Nineteen rounds on a nanobody for a DUF6303 family protein

The surface in question is one side of a small, strand-rich protein. At its middle is a greasy patch built from V7, F19, A21, W29, L77 and A78. Along one edge runs an acidic stretch, D65 to D69, with E81 not far off. Two positive residues, R5 and R17, sit among the strands, and Y4, L22 and P23 form another largely greasy corner.

The binder is a nanobody, which grips with three loops: CDR1, CDR2 and CDR3. In the starting design, CDR1 and CDR2 reach the acidic stretch and the greasy edges, while the long CDR3 lies across the middle. Each round tries one or more substitutions on the working design, the best version so far. Structures and outcomes alike are computed: every change in binding described here is predicted, and none has been measured.

Residue numbers simply count along each chain as shown.

Target: MTTYRVVLAQGPRGNWRLFVALPGRVADWPTEEFAGTAIPSVSARAAALGRLGYRLAAGAFWGWDEDSDTAGGVILLAGAEVQPA
Starting nanobody: QVQLVESGGGSVQAGGSLRLSCAASGNTYLIEKMGWFRQGPGKEREGVASIRIYDGSTYYTDSVKGRFTISQDNAKNTIYLQMNSLKPEDTAMYFCAGRDYRLIGRGYLKQFDYWGRGTQVTVSS

A model of the two together, with the target as the first chain:
């Protein structure tokens, strides 16, 4: 079964976006935005993936990393394996 | 899977400008972030600037802030580095680098996975 990567990324205003990286243009990637600045729960991420037509692959889990923004602050990112639902 | 090719290097007098380009080819959808690194003679390679492809967020090392601008043209899978007010200290081999989406959440995020061969920038006084 083909799997892809879902990314949950913190935006510049602290908002959260979830997208599935696919072959093709970044602008065409399935994407969901979350209200507020709180980290979306695992169930909220799963619901967003379902609306995009995806689900976590069997045994998949979310892993976290950090990066920097232009103001020197911390940007949080997470990734997981997904497959078409 | 991804090849990065730099261009636009050269020689310039202090105060001058250069624009570097880095074209990505192959499985370019894998690239989460692209950036520029440089290595001067006898020095370690250092980060210069980077851009997150997804949302255009940028980062600059302190020594180039206000002088260098990184940008992207996603239709051409290309990033640029506009270098203004160049100083002799900016003399270095400049490398383009890319980070793979598949590594997010796997503990490799601070590494770049794809590297170009570099383009020389020389700034004379």

1. Is the Y29L + K33I + Y54W + Y101K variant worse at binding the target than the working design? Yes, it is predicted to be far worse, so the starting design stands. In that design, the binder's Y29 (CDR1) packs on L22 and P23, K33 (CDR1) forms a salt bridge with D67, Y54 (CDR2) packs on F19, and Y101 (CDR3) sits among V7, F19, A21 and W29. With all four changed, the model finds no reliable placement. K33I gives up a charge that suits D67, and Y101K puts a charge where the target is greasy, which may both hurt, but the round can't separate them.

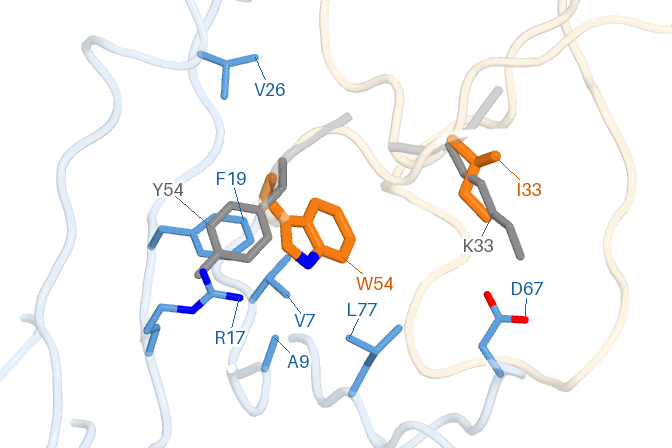
Y54W and K33I near the target's F19 and D67, with old side chains in gray, new ones in orange and target residues in blue. Throughout, dashed lines are the polar contacts of just the one model drawn; the text goes by what most predictions agree on, which may be fewer bonds.

2. Any binding benefit from Y54W alone? No benefit, no harm, by prediction, and the working design keeps its tyrosine. Y54, in CDR2, packs on the target's F19. Tryptophan holds that contact and adds A9 and R17. Both side chains are aromatic and suit a greasy neighbor, which may be why the swap is tolerated; the extra contacts bring no predicted gain.

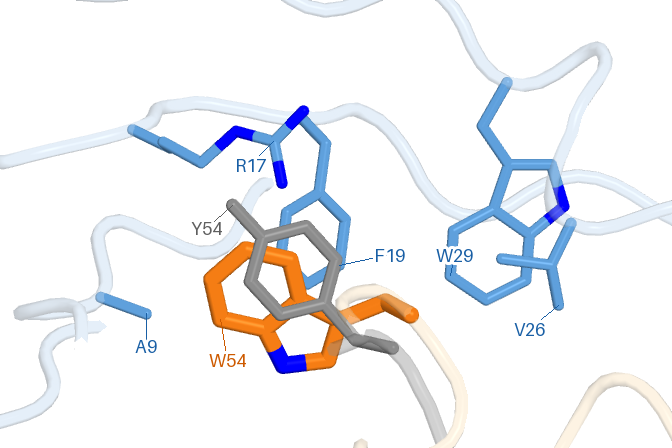
Y54W in CDR2, beside the target's A9, R17 and F19.

3. Please excuse the basic question, but what does R102D + D113G do to affinity for the target? It raises it, the model predicts, and both substitutions are carried forward. R102, in CDR3, packs on the target's R5, so two positive charges are neighbors. Aspartate only grazes R5, and removing that clash of charge plausibly helps. Position 113 has no steady target contact before or after. Elsewhere, the binder's D55 gains a salt bridge with R17, and T58 gains a backbone hydrogen bond to T70. The two substitutions came together, so neither can claim the gain.

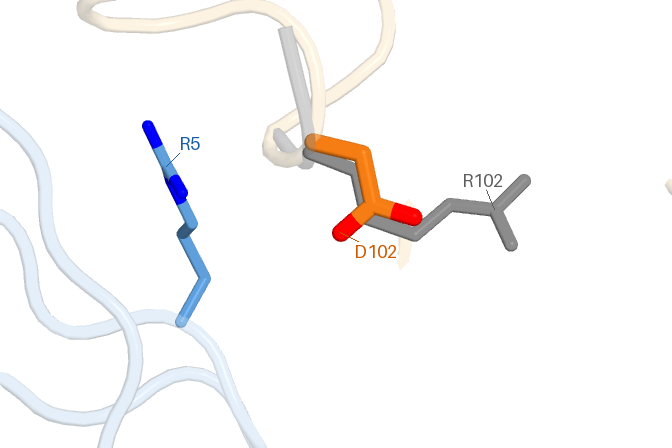
R102D in CDR3, facing the target's R5.

4. Kindly let me know what you would expect K33E + Y54P + Y59Q + L103Y to do to the strength of binding, if anything. Probably weaken it, and by a large margin in the prediction; the working design is unchanged. K33 pairs with D67, and Y54 now packs on R17, F19 and V26 with a hydrogen bond to T31. Y59 (CDR2) and L103 (CDR3) make only marginal contact, with D69 and D65. The modelled complex loses any trustworthy pose. Glutamate at 33 would set negative against negative at D67, and proline at 54 lacks an aromatic ring; either could contribute, but the four are not separated.

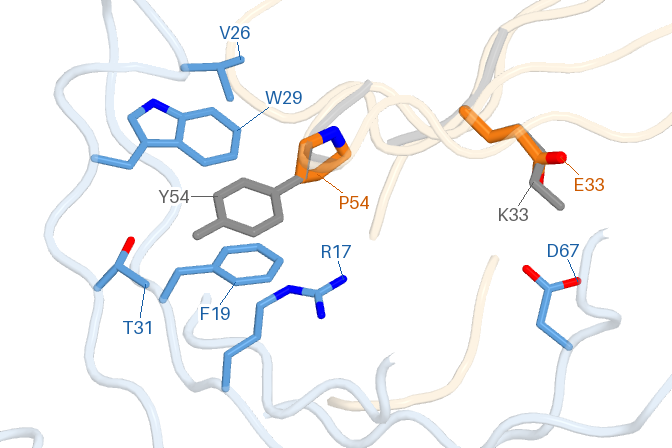
Y54P and K33E laid onto the earlier design's pose, near the target's F19, T31 and D67.

5. Is the Y54E + L103H variant worse at binding the target than the working design? Yes, it is predicted to be worse, and neither substitution is kept. At 54, glutamate gains a salt bridge with the target's R17 and still packs on F19 and V26, but the hydrogen bond to T31 goes. At 103, histidine grazes D65 much as leucine did. The binder's T58 also loses its backbone bond to T70. A charged side chain may be a poor trade for an aromatic one beside F19, even with R17 to pair with, though L103H came along too.

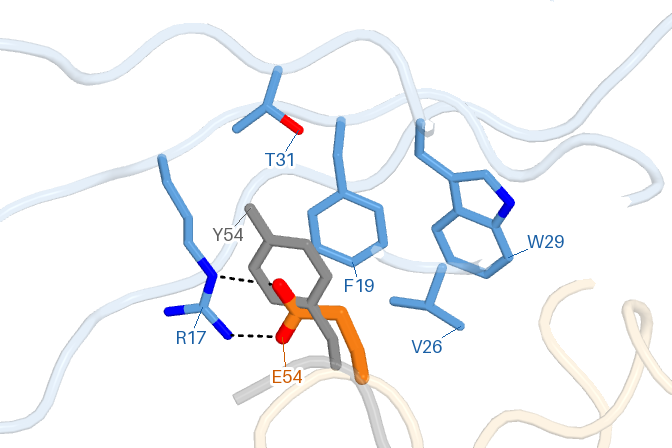
Y54E in CDR2, near the target's R17, F19 and T31.

6. Any binding benefit from D102R + K110R? None; it's a predicted liability, and the working design keeps D102 and K110. This restores the original arginine at 102, in CDR3, again at the fringe of the target's R5. K110, also in CDR3, has no steady target contact here, and neither does its replacement. The binder's D55 stops packing on R17. Like charge near R5 is a plausible cost, consistent with round 3, but once more the substitution at 102 had company.

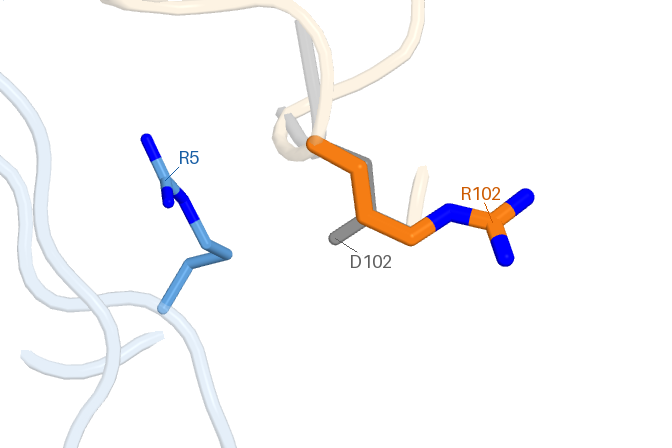
D102R in CDR3, close to the target's R5.

7. Please excuse the basic question, but what does R106E do to affinity for the target? It reduces it sharply, according to the model, so R106 stays. This CDR3 arginine forms a salt bridge with the target's E81, packs on R5 despite the like charge, and makes a backbone hydrogen bond to D65. With glutamate there, no pose can be trusted. The likely reason is charge: a negative side chain cannot pair with E81 and would tend to repel it.

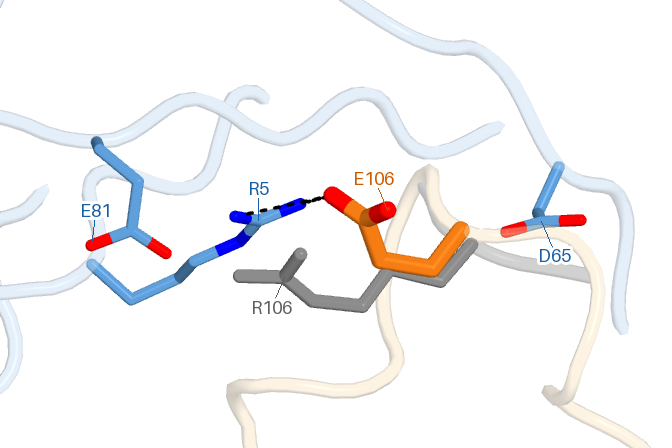
R106E in CDR3, among the target's R5, D65 and E81.

8. Kindly let me know what you would expect Y101F to do to the strength of binding, if anything. Probably strengthen it: the prediction is better, and F101 joins the working design. Tyrosine and phenylalanine pack on the same four target residues, V7, F19, A21 and W29. The difference is one hydroxyl, and shedding a polar group in a greasy setting is the plausible source of the gain. It comes despite some losses in CDR2, where Y54 no longer packs on R17 or V26, and D55 no longer packs on R17.

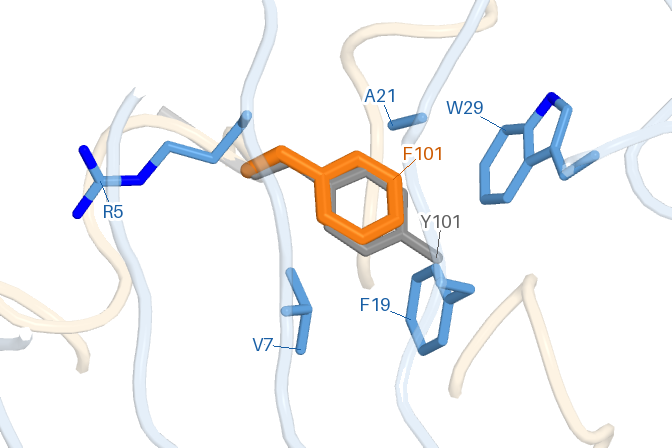
Y101F in CDR3, packed among the target's V7, F19, A21 and W29.

9. Is the L109S variant worse at binding the target than the working design? Yes, far worse by prediction, and L109 is retained. This CDR3 leucine packs on the target's D65 and D67. Serine keeps only D65, and the binder's I104 stops packing on V7. Serine is smaller and more polar, so lost packing is a reasonable explanation for this variant.

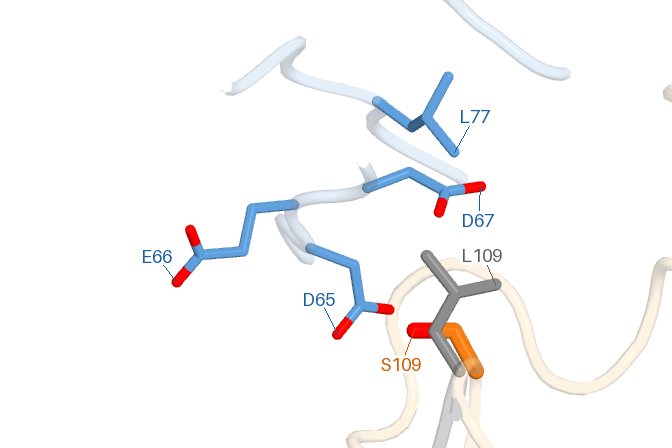
L109S in CDR3, next to the target's D65 and D67.

10. Any binding benefit from Y54W, now that F101 is in place? None; this time it's a predicted liability, and Y54 stays. Tyrosine packs on the target's A9 and F19. Tryptophan keeps both, adds R17 and L77, and gains a backbone hydrogen bond to R17, while F101 picks up R5. That is more contact with a worse outcome, and the contacts don't explain it. The same swap was neutral in the starting design, so its effect depends on the rest of the binder.

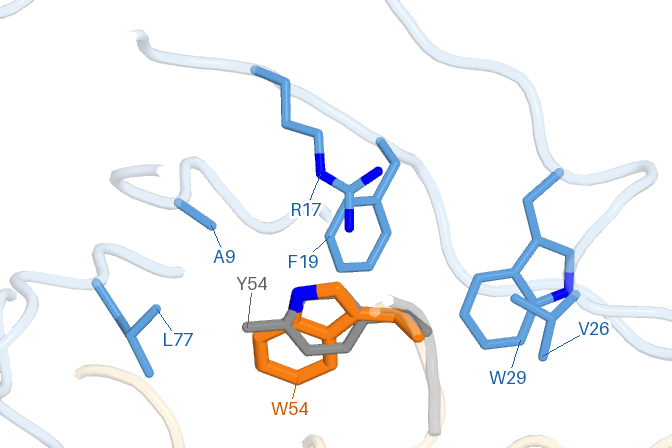
Y54W in the design carrying F101, near the target's A9, R17, F19 and L77.

11. Please excuse the basic question, but what does G105V do to affinity for the target? It reduces it by a large predicted margin, and G105 remains. This CDR3 glycine makes a backbone hydrogen bond to the target's D65. Valine loses it and only brushes F61. Neighboring I104 also loses its backbone bond to R5 and its packing on V7. Glycine has no side chain, so valine's added bulk probably disturbs a close backbone contact. A new hydrogen bond from R52 to the backbone of S68 does not make up for it.

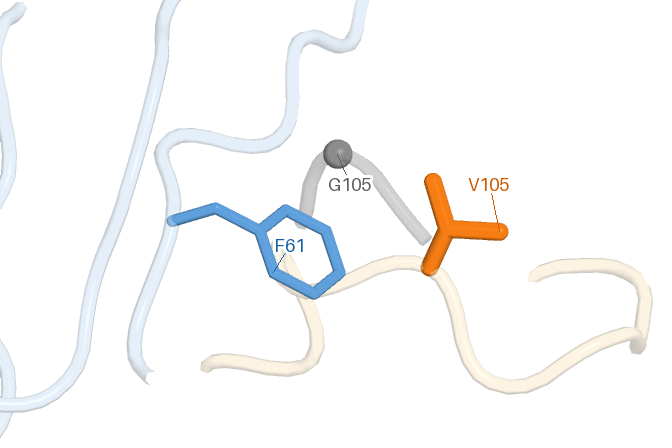
G105V, with the old binder laid onto the new pose, near the target's F61.

12. Kindly let me know what you would expect R106N to do to the strength of binding, if anything. Probably weaken it, with a large predicted loss, so R106 stays again. Asparagine keeps the backbone hydrogen bond to the target's D65 but loses the salt bridge with E81 and the packing on R5. It is polar but uncharged, and shorter. Together with round 7, this suggests that a positive charge facing E81 matters here.

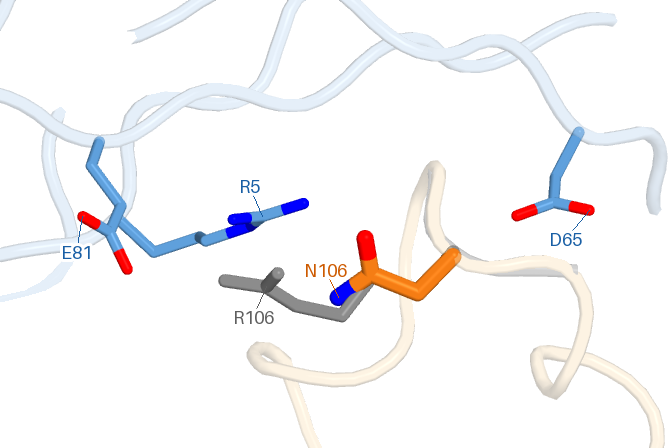
R106N in CDR3, by the target's R5, D65 and E81.

13. Is the L103D + G107T variant worse at binding the target than the working design? Yes, it is predicted to be worse, and neither is adopted. Both positions are in CDR3. L103 merely grazes the target's D65, and so does aspartate, which adds like charge nearby. G107 loses its backbone hydrogen bond to D65, and R106 loses its own as well. R52 gains a bond to the backbone of S68, and F101 packs on R5. Weaker contact with D65 is a plausible cause, shared between the two substitutions.

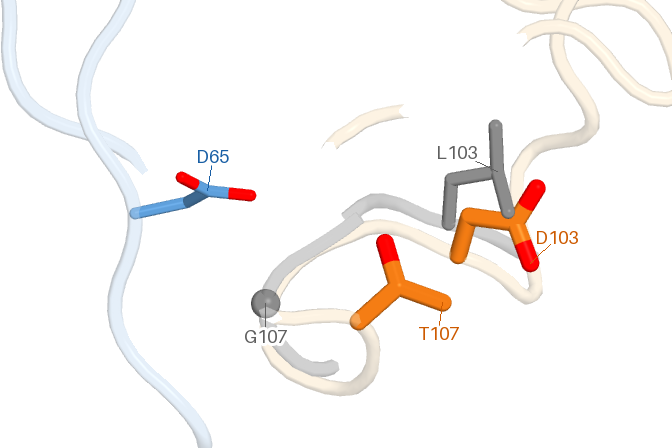
L103D and G107T in CDR3, around the target's D65.

14. Any binding benefit from Y54W + L103D + G107T + L109S? Yes, a predicted benefit, and all four enter the working design. W54 packs on the target's A9 and F19, just as Y54 did. D103 and T107 only graze D65, and S109 touches nothing steadily. The binder also loses the R99 salt bridge with D67, I104's packing on V7 and R106's backbone bond to D65. In return, Y29 packs on Y4, R52 bonds to the backbone of S68, and F101 makes a backbone hydrogen bond to R5. The parts looked harmful when tried separately in rounds 9, 10 and 13, so the gain belongs to the set. The contacts don't settle why.

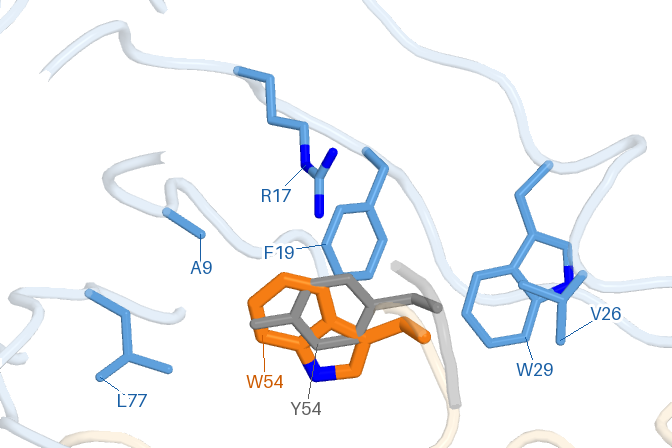
Y54W in the four-substitution variant, near the target's A9 and F19.

15. Please excuse the basic question, but what does I53Y do to affinity for the target? It reduces it sharply in the prediction, so I53 stays. This CDR2 residue only skims the target's V26, and tyrosine does the same. The visible losses are elsewhere: Y29 no longer packs on Y4, and K110 loses a salt bridge with D65. Those may contribute, but nothing at position 53 itself accounts for so large a drop.

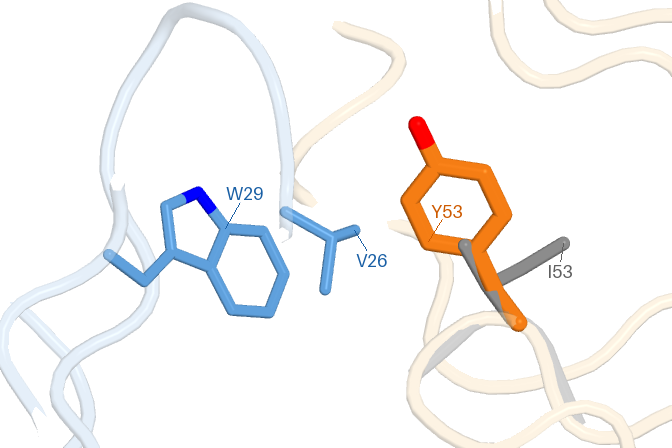
I53Y in CDR2, at the edge of the target's V26 and W29.

16. Kindly let me know what you would expect R52Y + F101M to do to the strength of binding, if anything. Probably weaken it, and the predicted loss is large; both original residues stay. R52, in CDR2, forms a salt bridge with the target's D67 and bonds to the backbone of S68. Tyrosine keeps a hydrogen bond to D67 and packs on I75, but has no positive charge to offer. At 101, methionine stays greasy but is not aromatic, and it loses V7 and the backbone bond to R5. Both changes plausibly cost something, in unknown shares.

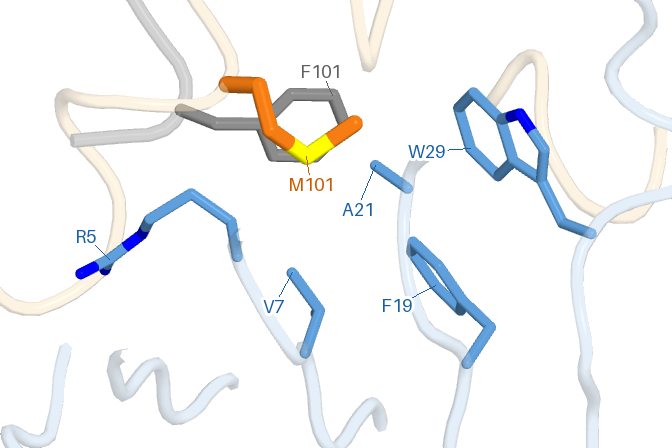
F101M in CDR3, among the target's R5, V7, F19, A21 and W29.

17. Is the R52W + F101H + I104R + R106T variant worse at binding the target than the working design? Yes, far worse by prediction, and none of it is kept. The working design has R52 paired with D67, F101 in the greasy patch, I104 (CDR3) packed on L77 and A78, and R106 paired with E81. After the changes, no dependable pose remains. Two positive charges leave acidic partners, and a new one arrives in a greasy spot, so the chemistry looks unfavorable, though the individual costs stay hidden.

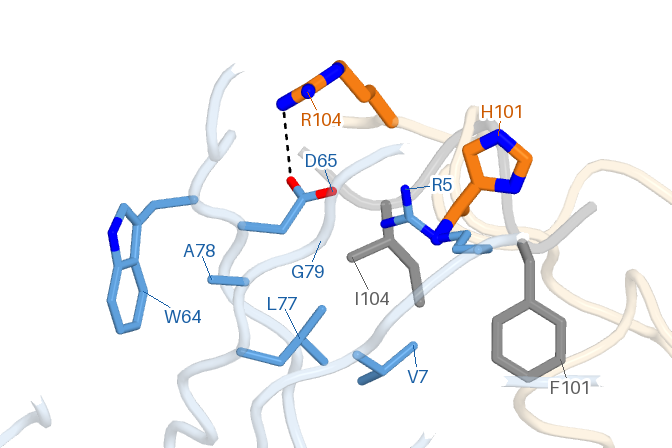
F101H and I104R in CDR3, near the target's R5, V7, L77 and A78.

18. Any binding benefit from D102Y? Yes, a predicted benefit, and Y102 is carried forward. In the working design, D102 sits close to the target's E81, negative beside negative. Tyrosine is uncharged and lightly touches both R5 and E81. Easing that repulsion is the likely reason, and it outweighs R106 losing its packing on E81.

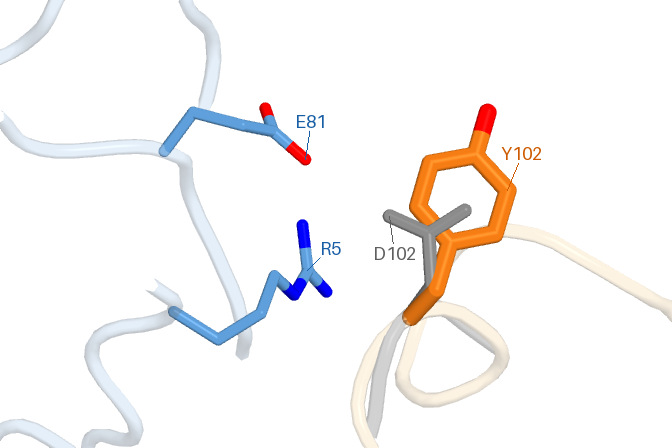
D102Y in CDR3, between the target's R5 and E81.

19. Please excuse the basic question, but what does Y29M do to affinity for the target? It reduces it, by prediction, and Y29 stays. The CDR1 tyrosine packs on the target's Y4, L22 and P23. Methionine keeps L22 and P23 but loses Y4. An aromatic ring probably suits Y4 better than a flexible greasy chain does.

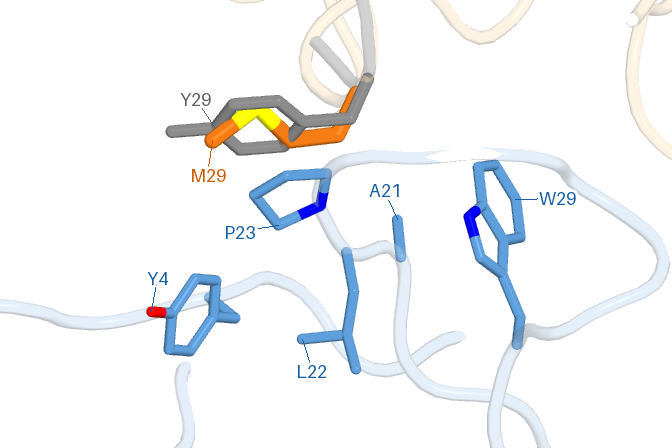
Y29M in CDR1, beside the target's Y4, L22 and P23.

The best design is therefore the one reached in round 18. It differs from the start by Y54W, Y101F, R102Y, L103D, G107T, L109S and D113G, and is predicted to bind far better than the starting design, with a confidently modelled interface.

Final nanobody: QVQLVESGGGSVQAGGSLRLSCAASGNTYLIEKMGWFRQGPGKEREGVASIRIWDGSTYYTDSVKGRFTISQDNAKNTIYLQMNSLKPEDTAMYFCAGRDFYDIGRTYSKQFGYWGRGTQVTVSS

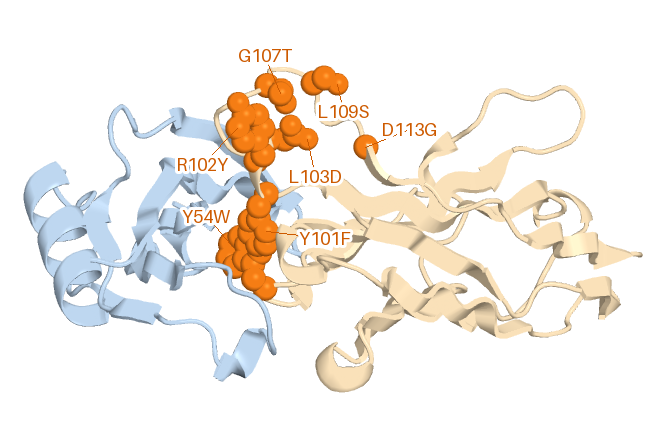
The whole final complex, with the target in pale blue, the binder in pale orange and the changed side chains as orange spheres.

What does this target want from a binder? The predictions favor a greasy, aromatic residue at the center: phenylalanine at 101, against V7, F19, A21 and W29. Tyrosine there is predicted to be weaker, and lysine, methionine and histidine all appear only in losing combinations. Isoleucine at 104 suits L77 and A78, and tyrosine at 29 suits Y4, L22 and P23.

Around that center, the predictions favor positive charge facing the target's acids. R106 opposite E81 has the clearest support, since glutamate and asparagine each fail there alone. K33 and R52 opposite D67 fit the same logic, but their replacements were only tested in company. At 102, beside both R5 and E81, an uncharged tyrosine is favored over aspartate, and arginine looks poorer still, though it was never compared alone.

Some positions call for restraint. G105 is best left without a side chain, and I53 is best left alone, even though its contacts don't say why. Position 54 favors an aromatic residue, but whether tryptophan helps depends on its surroundings. The same caution covers D103, T107 and S109, which are favored only as a set with W54. Above all, avoid negative charge facing E81, and don't count contacts as proof: round 10 gained several and was still predicted to bind less well.